Nanobody design notebook: a DUF86 domain-containing protein from Actinomycetota

The target is a DUF86 domain-containing protein from Actinomycetota, and the binder is a nanobody (VHH).

Target sequence: MVDTDRVRRLLVMLERYRDLLAEDAPDPFRRRHLVQTAAQICIDLANHVIAADGHRTPRDYGDAFRVLAEVGVLDDGLAGRMIALAGARNLIVHLYAEVDDELLARSIRDGGLDDLGAFAARIAALAA

Starting nanobody sequence: EVQLVESGGGLVQAGGSLRLSCVASGITSPLFIMAWYRQPPGNERDWVATIVGSSIAYADSVKGRFTVSRDNAKNTLYLQMNSLEPEDTATYYCWDLDNKIWGQGTLVTVSS

This is the structural model for those sequences.
Amino acid sequence: MVDTDRVRRLLVMLERYRDLLAEDAPDPFRRRHLVQTAAQICIDLANHVIAADGHRTPRDYGDAFRVLAEVGVLDDGLAGRMIALAGARNLIVHLYAEVDDELLARSIRDGGLDDLGAFAARIAALAA
Amino acid sequence: EVQLVESGGGLVQAGGSLRLSCVASGITSPLFIMAWYRQPPGNERDWVATIVGSSIAYADSVKGRFTVSRDNAKNTLYLQMNSLEPEDTATYYCWDLDNKIWGQGTLVTVSS
């Protein structure tokens, strides 16, 4: 069973990062940090649900979202977009000179915030 | 202490609409994570919709027919139910993650 207090704390933090990403943020390095942290929170939530419910062990961060789709927590569309988020987080962490800041900004503006919110709402439903 | 009170349930014919309210009392700040669940007669409690901040997710069975909204000034969560079907018959419950409490429920009966 999921740890309700941990899920709540991570969801509160995720919403704060969503709010910060929604503000006018002209500094691309701040945006990278906000995206990296929001992605890590999503990965941590996914791994927690997977472990708590005894699902298949993910092979990497993106695979955590595939597992959630396999068990019906996420639809395939949202899972695919969350896998892309894990990829962006890996790029920021490991290949920072290759990050395309304009693409990152567009991705957030053009649905990325909604994807984070949809993920949060699906995870919150499991904590009841 | 925090309490949730649902209202707005009743008998409605198929195709009709109802608006449920969940009023929170005893809170000192706006509630962050809330949800609607329903329990059909003789069945387990099923998830309907969840709101986290401004983000909302719906169960597939109600998507497009039900709409969640929140009025923070009134500490009230709403569920607008349109195009109701007999399968929507259930006791509807409001839930608050922050305080880990349920409301008492409000019965919705959809007749054909």

Structures and binding effects alike are computed, not measured: each effect was called from how a structure prediction model judged the interface. Residues are numbered sequentially along each chain, not by an antibody scheme.

1. The first design carried the replacement D98->E in CDR3 of the starting nanobody. D98 formed a salt bridge with target R8. Predicted affinity decreased. The model gave no pose for E98 that could be trusted, so its contacts cannot be read. The negative charge was kept, so charge alone does not seem to be enough; the likely problem is the extra length of glutamate. The starting design remained the incumbent.

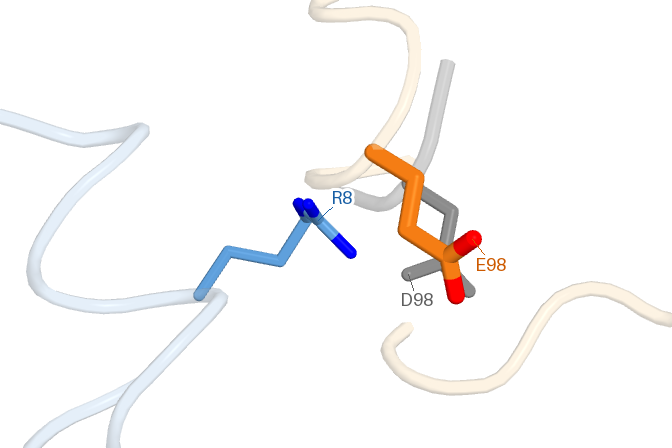
Close-up of D98->E, with the old side chain in gray, the new one in orange and target residue R8 in blue. Throughout, dashed lines are the polar contacts of just the one model drawn; only those that persist from model to model count as bonds in the text.

2. Next came P30->E in CDR1, again on the starting design. P30 had no steady contact with the target. Predicted affinity was essentially unchanged. E30 made no steady contact either, and elsewhere the binder's T50 no longer rested against target A121. A charge placed away from the target probably has little to act on. The incumbent stayed.

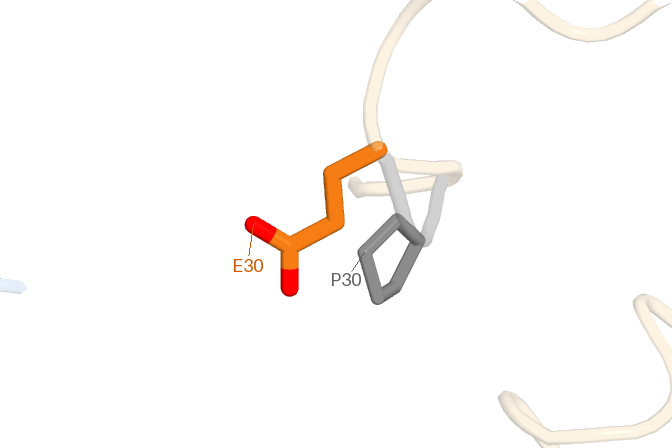
Close-up of P30->E, where no target residue is close enough to be drawn.

3. This design returned to D98, the partner of target R8, with the replacement D98->V. It was predicted to bind more weakly. The model did not settle on a reliable placement for V98. Valine has no charge to offer the arginine, which probably contributes, though the earlier glutamate result shows that a negative charge by itself does not rescue the position. The incumbent was kept.

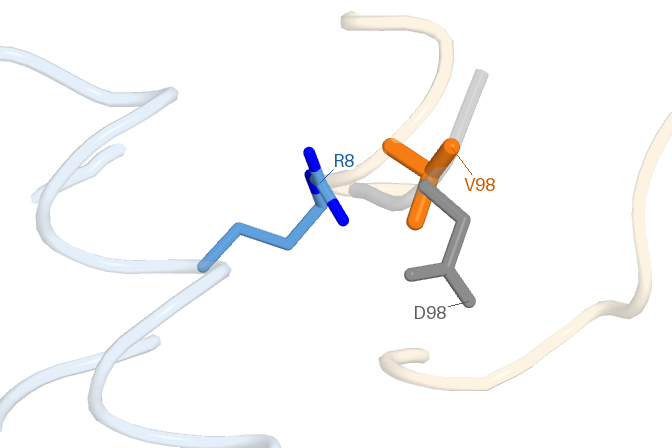
Close-up of D98->V, with target residue R8 drawn.

4. Three replacements were made together: A57->R in CDR2, with L97->F and D98->L in CDR3. A57 lay against target A121 and R122, L97 packed on target R8, and D98 held its salt bridge with that same arginine. The combination was expected to hurt binding badly. None of the three new side chains had a dependable pose. R57 would bring a positive charge near target R122, and L98 gives up the negative charge facing R8; either could be unfavorable, but the design does not separate them. The incumbent was unchanged.

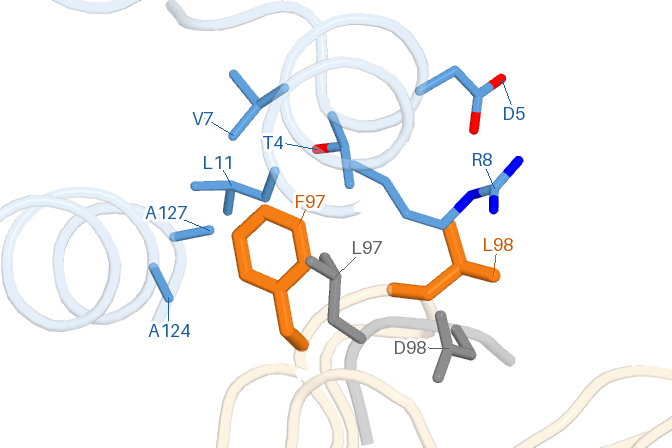
Close-up of L97->F and D98->L, with target residues T4, D5, V7, R8, L11, A124 and A127 drawn.

5. The next design combined V52->G in CDR2 with L97->I and D98->S in CDR3. V52 packed on target A120 and A121, while L97 and D98 both engaged target R8, the first by packing and the second by a salt bridge. Predicted affinity decreased sharply. The model offered no trustworthy contacts for G52, I97 or S98. Glycine removes the nonpolar side chain that met the alanines, and serine removes the charge; the loss may come from either, or from all three changes together. The incumbent stayed in place.

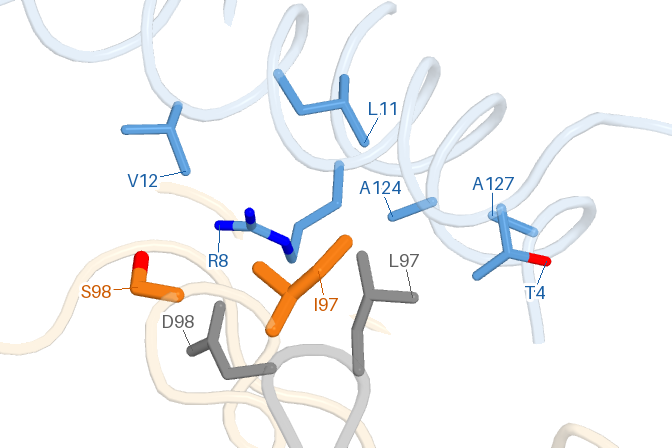
Close-up of L97->I and D98->S, with target residues T4, R8, L11, V12, A124 and A127 drawn.

6. Here T28->K in CDR1 was joined by T50->S and I56->T in CDR2. T28 had no steady contact with the target, T50 packed on target A121, and I56 only grazed A121. This design was predicted to bind more tightly, by a plain margin. K28 still had no steady contact, S50 kept its place against A121, and T56 lightly touched target A118 and A121. In CDR3, L97 now also reached target A127, and D98 packed on R8. Smaller or more polar CDR2 side chains may sit more easily against this alanine-rich surface, but the three replacements were not separated. All three were carried forward in the new incumbent.

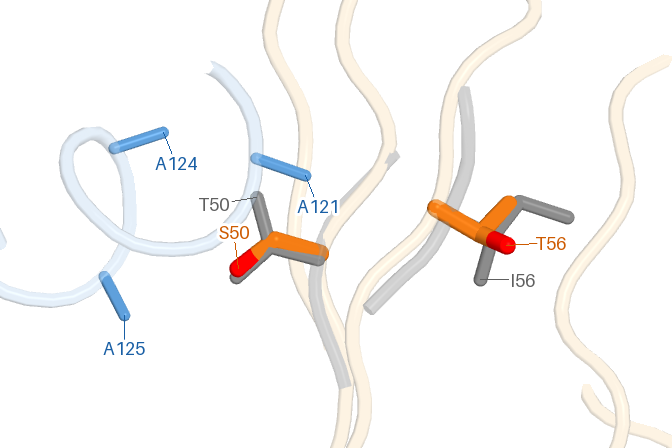
Close-up of T50->S and I56->T, with target residues A121, A124 and A125 drawn.

7. On the new incumbent, I33->F in CDR1 was combined with G53->Q and S54->T in CDR2. I33 packed on target R8 and L11, G53 lightly met E15, and S54 lightly met E15 and R18. Predicted affinity fell by a large margin. No confident contacts were available for F33, Q53 or T54. All three replacements add bulk, so crowding is a reasonable suspicion, with no way to say where it matters most. The incumbent did not change.

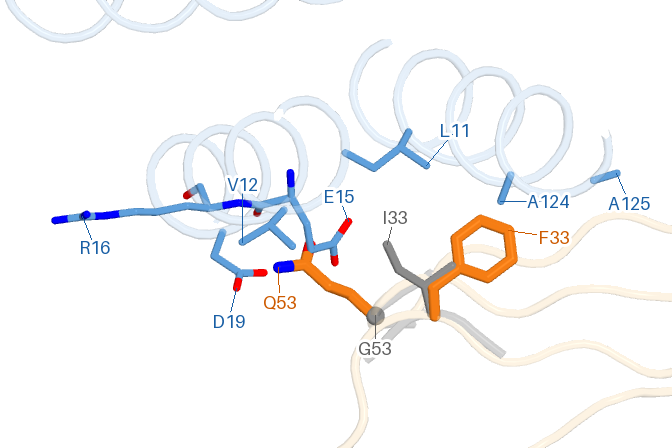
Close-up of I33->F and G53->Q, laid onto the earlier design's pose, with target residues L11, V12, E15, R16, D19, A124 and A125 drawn.

8. This design held I33->V in CDR1, S55->Y in CDR2 and K100->R in CDR3. I33 rested on target R8 and L11; S55 hydrogen-bonded to R18 and packed on G117; K100 packed on T4 and formed a salt bridge with D5. It was predicted to bind far more weakly. The model placed none of the new side chains with confidence. Arginine keeps the positive charge of K100, so the large ring of Y55 is a more obvious suspect, but the trio was not taken apart. The incumbent was retained.

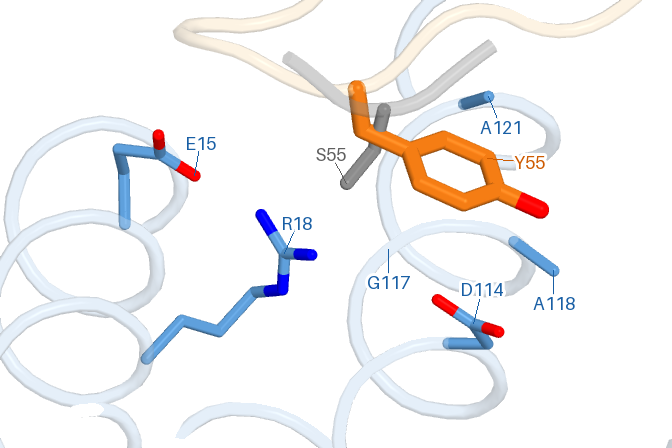
Close-up of S55->Y, with target residues E15, R18, D114, G117, A118 and A121 drawn.

9. S55->T was then tried alone. In the incumbent, S55 hydrogen-bonded to target R18 and packed on G117. The replacement was expected to hurt substantially. T55 had no pose firm enough to interpret. Threonine keeps the hydroxyl of serine and adds a methyl group, so the added size is the likelier trouble. The incumbent carried on unchanged.

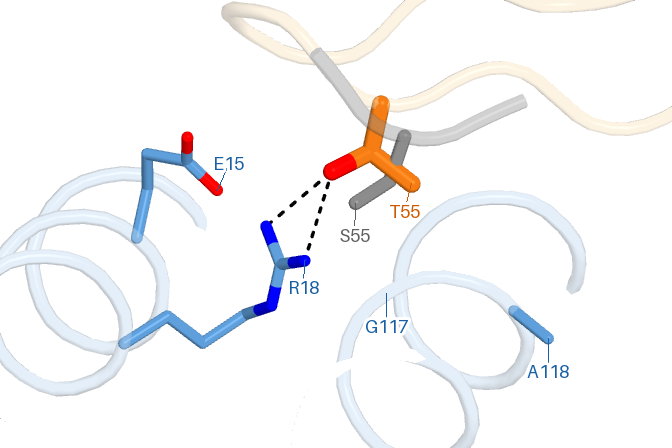
Close-up of S55->T, with target residues E15, R18, G117 and A118 drawn.

10. A57->W, also in CDR2, was tested by itself. A57 packed on target A121. Predicted affinity dropped heavily. W57 could not be placed reliably. Tryptophan is far larger than alanine, and there may be no room for it where a methyl group already met the helix. The incumbent stood.

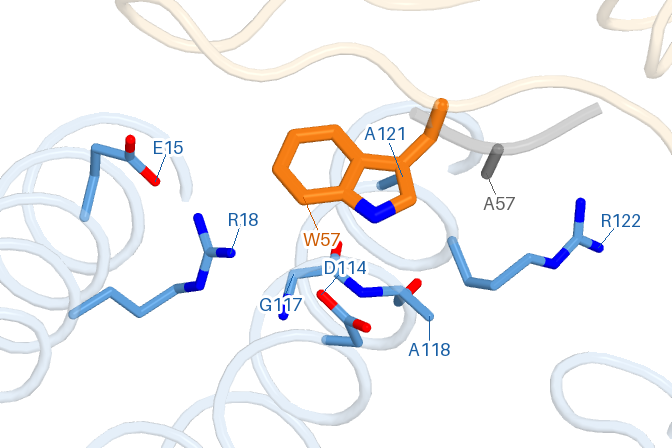
Close-up of A57->W, with target residues E15, R18, D114, G117, A118, A121 and R122 drawn.

11. One replacement was made in each CDR: F32->W, S50->L and W95->R. F32 packed on target V12 and E15, S50 on A121, and W95 on A128. The design was predicted to bind much more weakly. None of the three new residues gave contacts that could be relied on. R95 exchanges a broad aromatic surface for a charge beside an alanine, which is a plausible cost, but the other two may share the blame. The incumbent was kept.

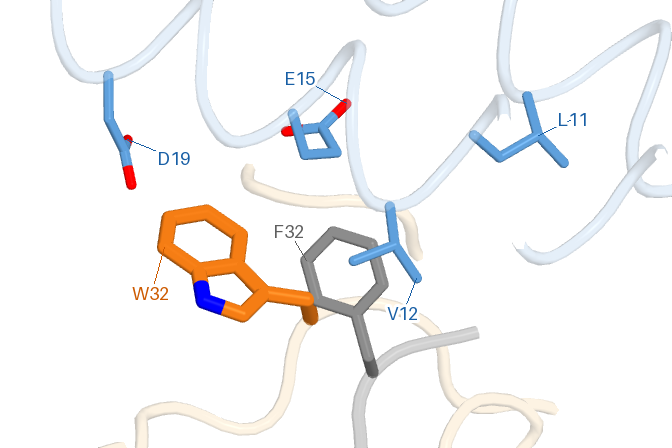
Close-up of F32->W, with target residues L11, V12, E15 and D19 drawn.

12. I33->K was made alone in CDR1. I33 packed on target R8 and L11. Predicted affinity decreased greatly. The model found no secure position for K33. Lysine puts a positive charge where a nonpolar side chain met a leucine and a positively charged arginine, so both polarity and like charge probably count against it. The incumbent remained.

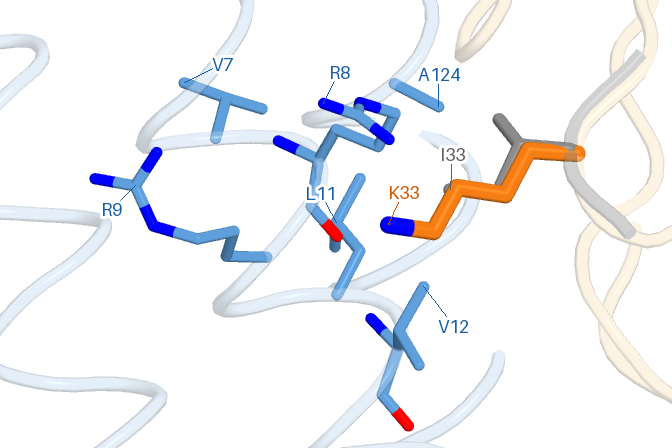
Close-up of I33->K, laid onto the earlier design's pose, with target residues V7, R8, R9, L11, V12 and A124 drawn.

13. L97->T followed, alone in CDR3. L97 packed on target R8 and A127. The change was expected to hurt binding severely. T97 had no well-supported pose. Threonine is smaller and more polar than leucine, so it probably covers less of the nonpolar surface here. The incumbent was not replaced.

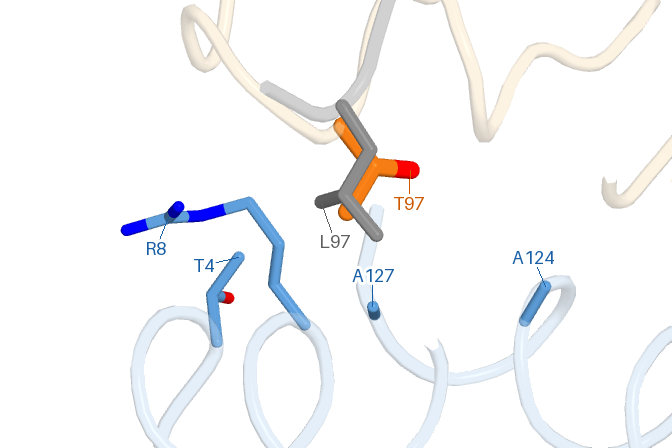
Close-up of L97->T, with target residues T4, R8, A124 and A127 drawn.

14. S55 was revisited with S55->G alone. S55 still hydrogen-bonded to target R18 and packed on G117. Predicted affinity increased by a large margin. G55 made only light contact with target R18, G117 and A121, but its neighbor S54 now hydrogen-bonded to R18, and V52 packed on target L11. Removing the side chain probably lets this part of CDR2 fit more closely, with S54 taking over the polar contact. S55->G was carried forward, making this design the new incumbent.

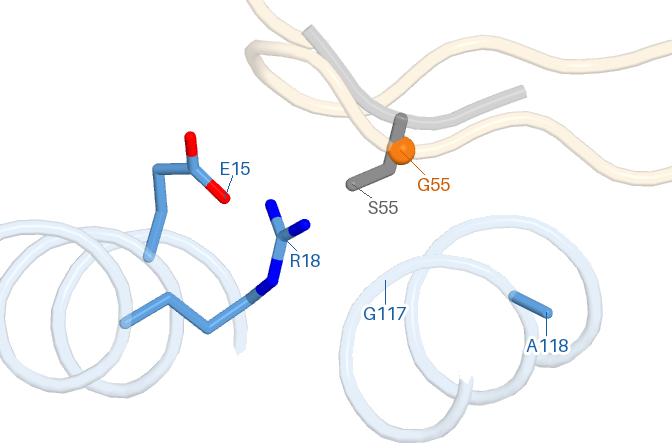
Close-up of S55->G, with target residues E15, R18, G117 and A118 drawn.

15. The next design combined S50->D in CDR2 with W95->I and K100->E in CDR3. The side chain of S50 hydrogen-bonded to the backbone of target A121 and also packed on that residue; W95 packed on A127 and A128; K100 hydrogen-bonded to T4 and formed a salt bridge with D5. Predicted affinity decreased drastically. The new side chains had no convincing placement. E100 would set a negative charge near the negative D5, a likely penalty, although the other two replacements could matter as much. The incumbent stayed.

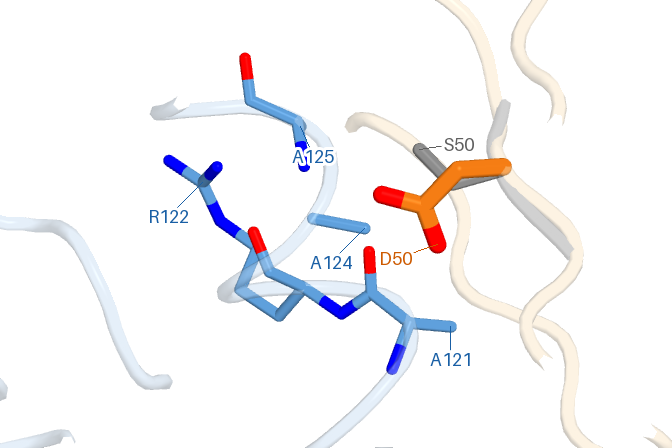
Close-up of S50->D, laid onto the earlier design's pose, with target residues A121, R122, A124 and A125 drawn.

16. M34->S was made alone in CDR1. M34 had no steady contact with the target. The design was predicted to bind more tightly, by a plain margin. S34 had no steady contact either, so the interface contacts do not explain the gain; an indirect effect within the binder is possible but not shown. M34->S was carried forward.

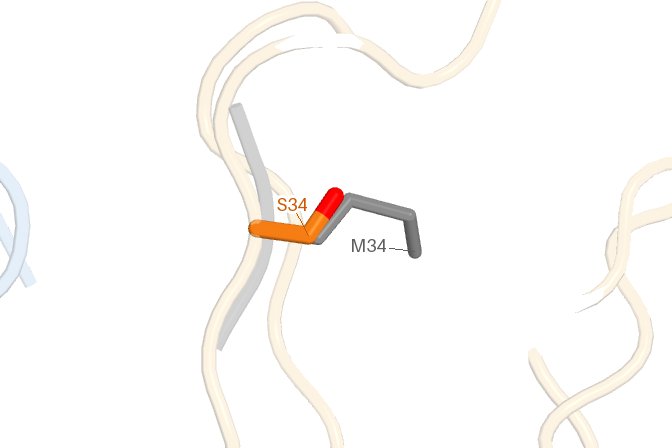
Close-up of M34->S, where no target residue is close enough to be drawn.

This last design is the best of the series, with predicted affinity far above that of the starting nanobody. It carries T28->K, M34->S, T50->S, S55->G and I56->T.

Final nanobody sequence: EVQLVESGGGLVQAGGSLRLSCVASGIKSPLFISAWYRQPPGNERDWVASIVGSGTAYADSVKGRFTVSRDNAKNTLYLQMNSLEPEDTATYYCWDLDNKIWGQGTLVTVSS

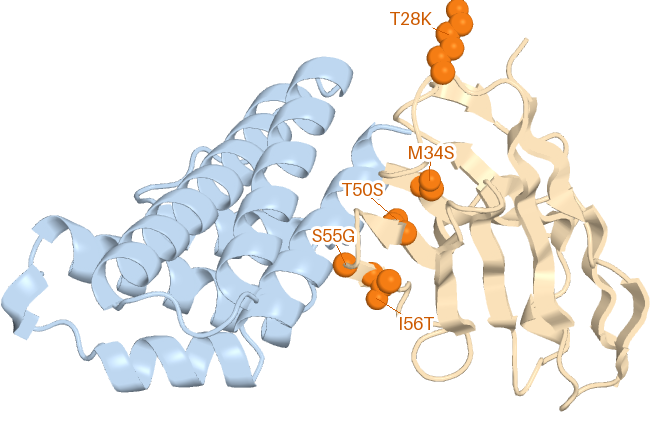
The whole final complex, with the target in pale blue, the binder in pale orange and the side chains that differ from the start as orange spheres.

What this target wants from a binder

The predictions favor a small, closely fitted CDR2 against the target's alanine-rich helix surface. At position 55, glycine was favored over serine, and threonine alone was strongly disfavored; tyrosine also appeared in a losing combination. In the final model S54 hydrogen-bonds to E15 and R18, so a small polar residue suits that spot. Position 57 favors alanine over tryptophan. Serine at 50 fits beside A121, though its benefit was never isolated from the changes at 28 and 56.

Nonpolar side chains are favored at I33, against R8 and L11, and at L97, against R8 and A127: lysine at 33 and threonine at 97 each hurt on their own in the predictions. Position 98 favors aspartate facing R8, since neither the longer glutamate nor the uncharged valine was an adequate substitute. K100 pairs with D5, which argues for a positive charge, but its replacements were tested only in groups. The same caution applies to V52 and to the aromatic F32 and W95. Y37, W47 and W102 also contact the target in the final model, but were never varied.

What to avoid, then, is bulk at 55 and 57, a positive charge at 33, and loss of the aspartate at 98. M34->S is a reminder that a predicted gain can come from a position with no steady target contact, and for that one the reason remains open.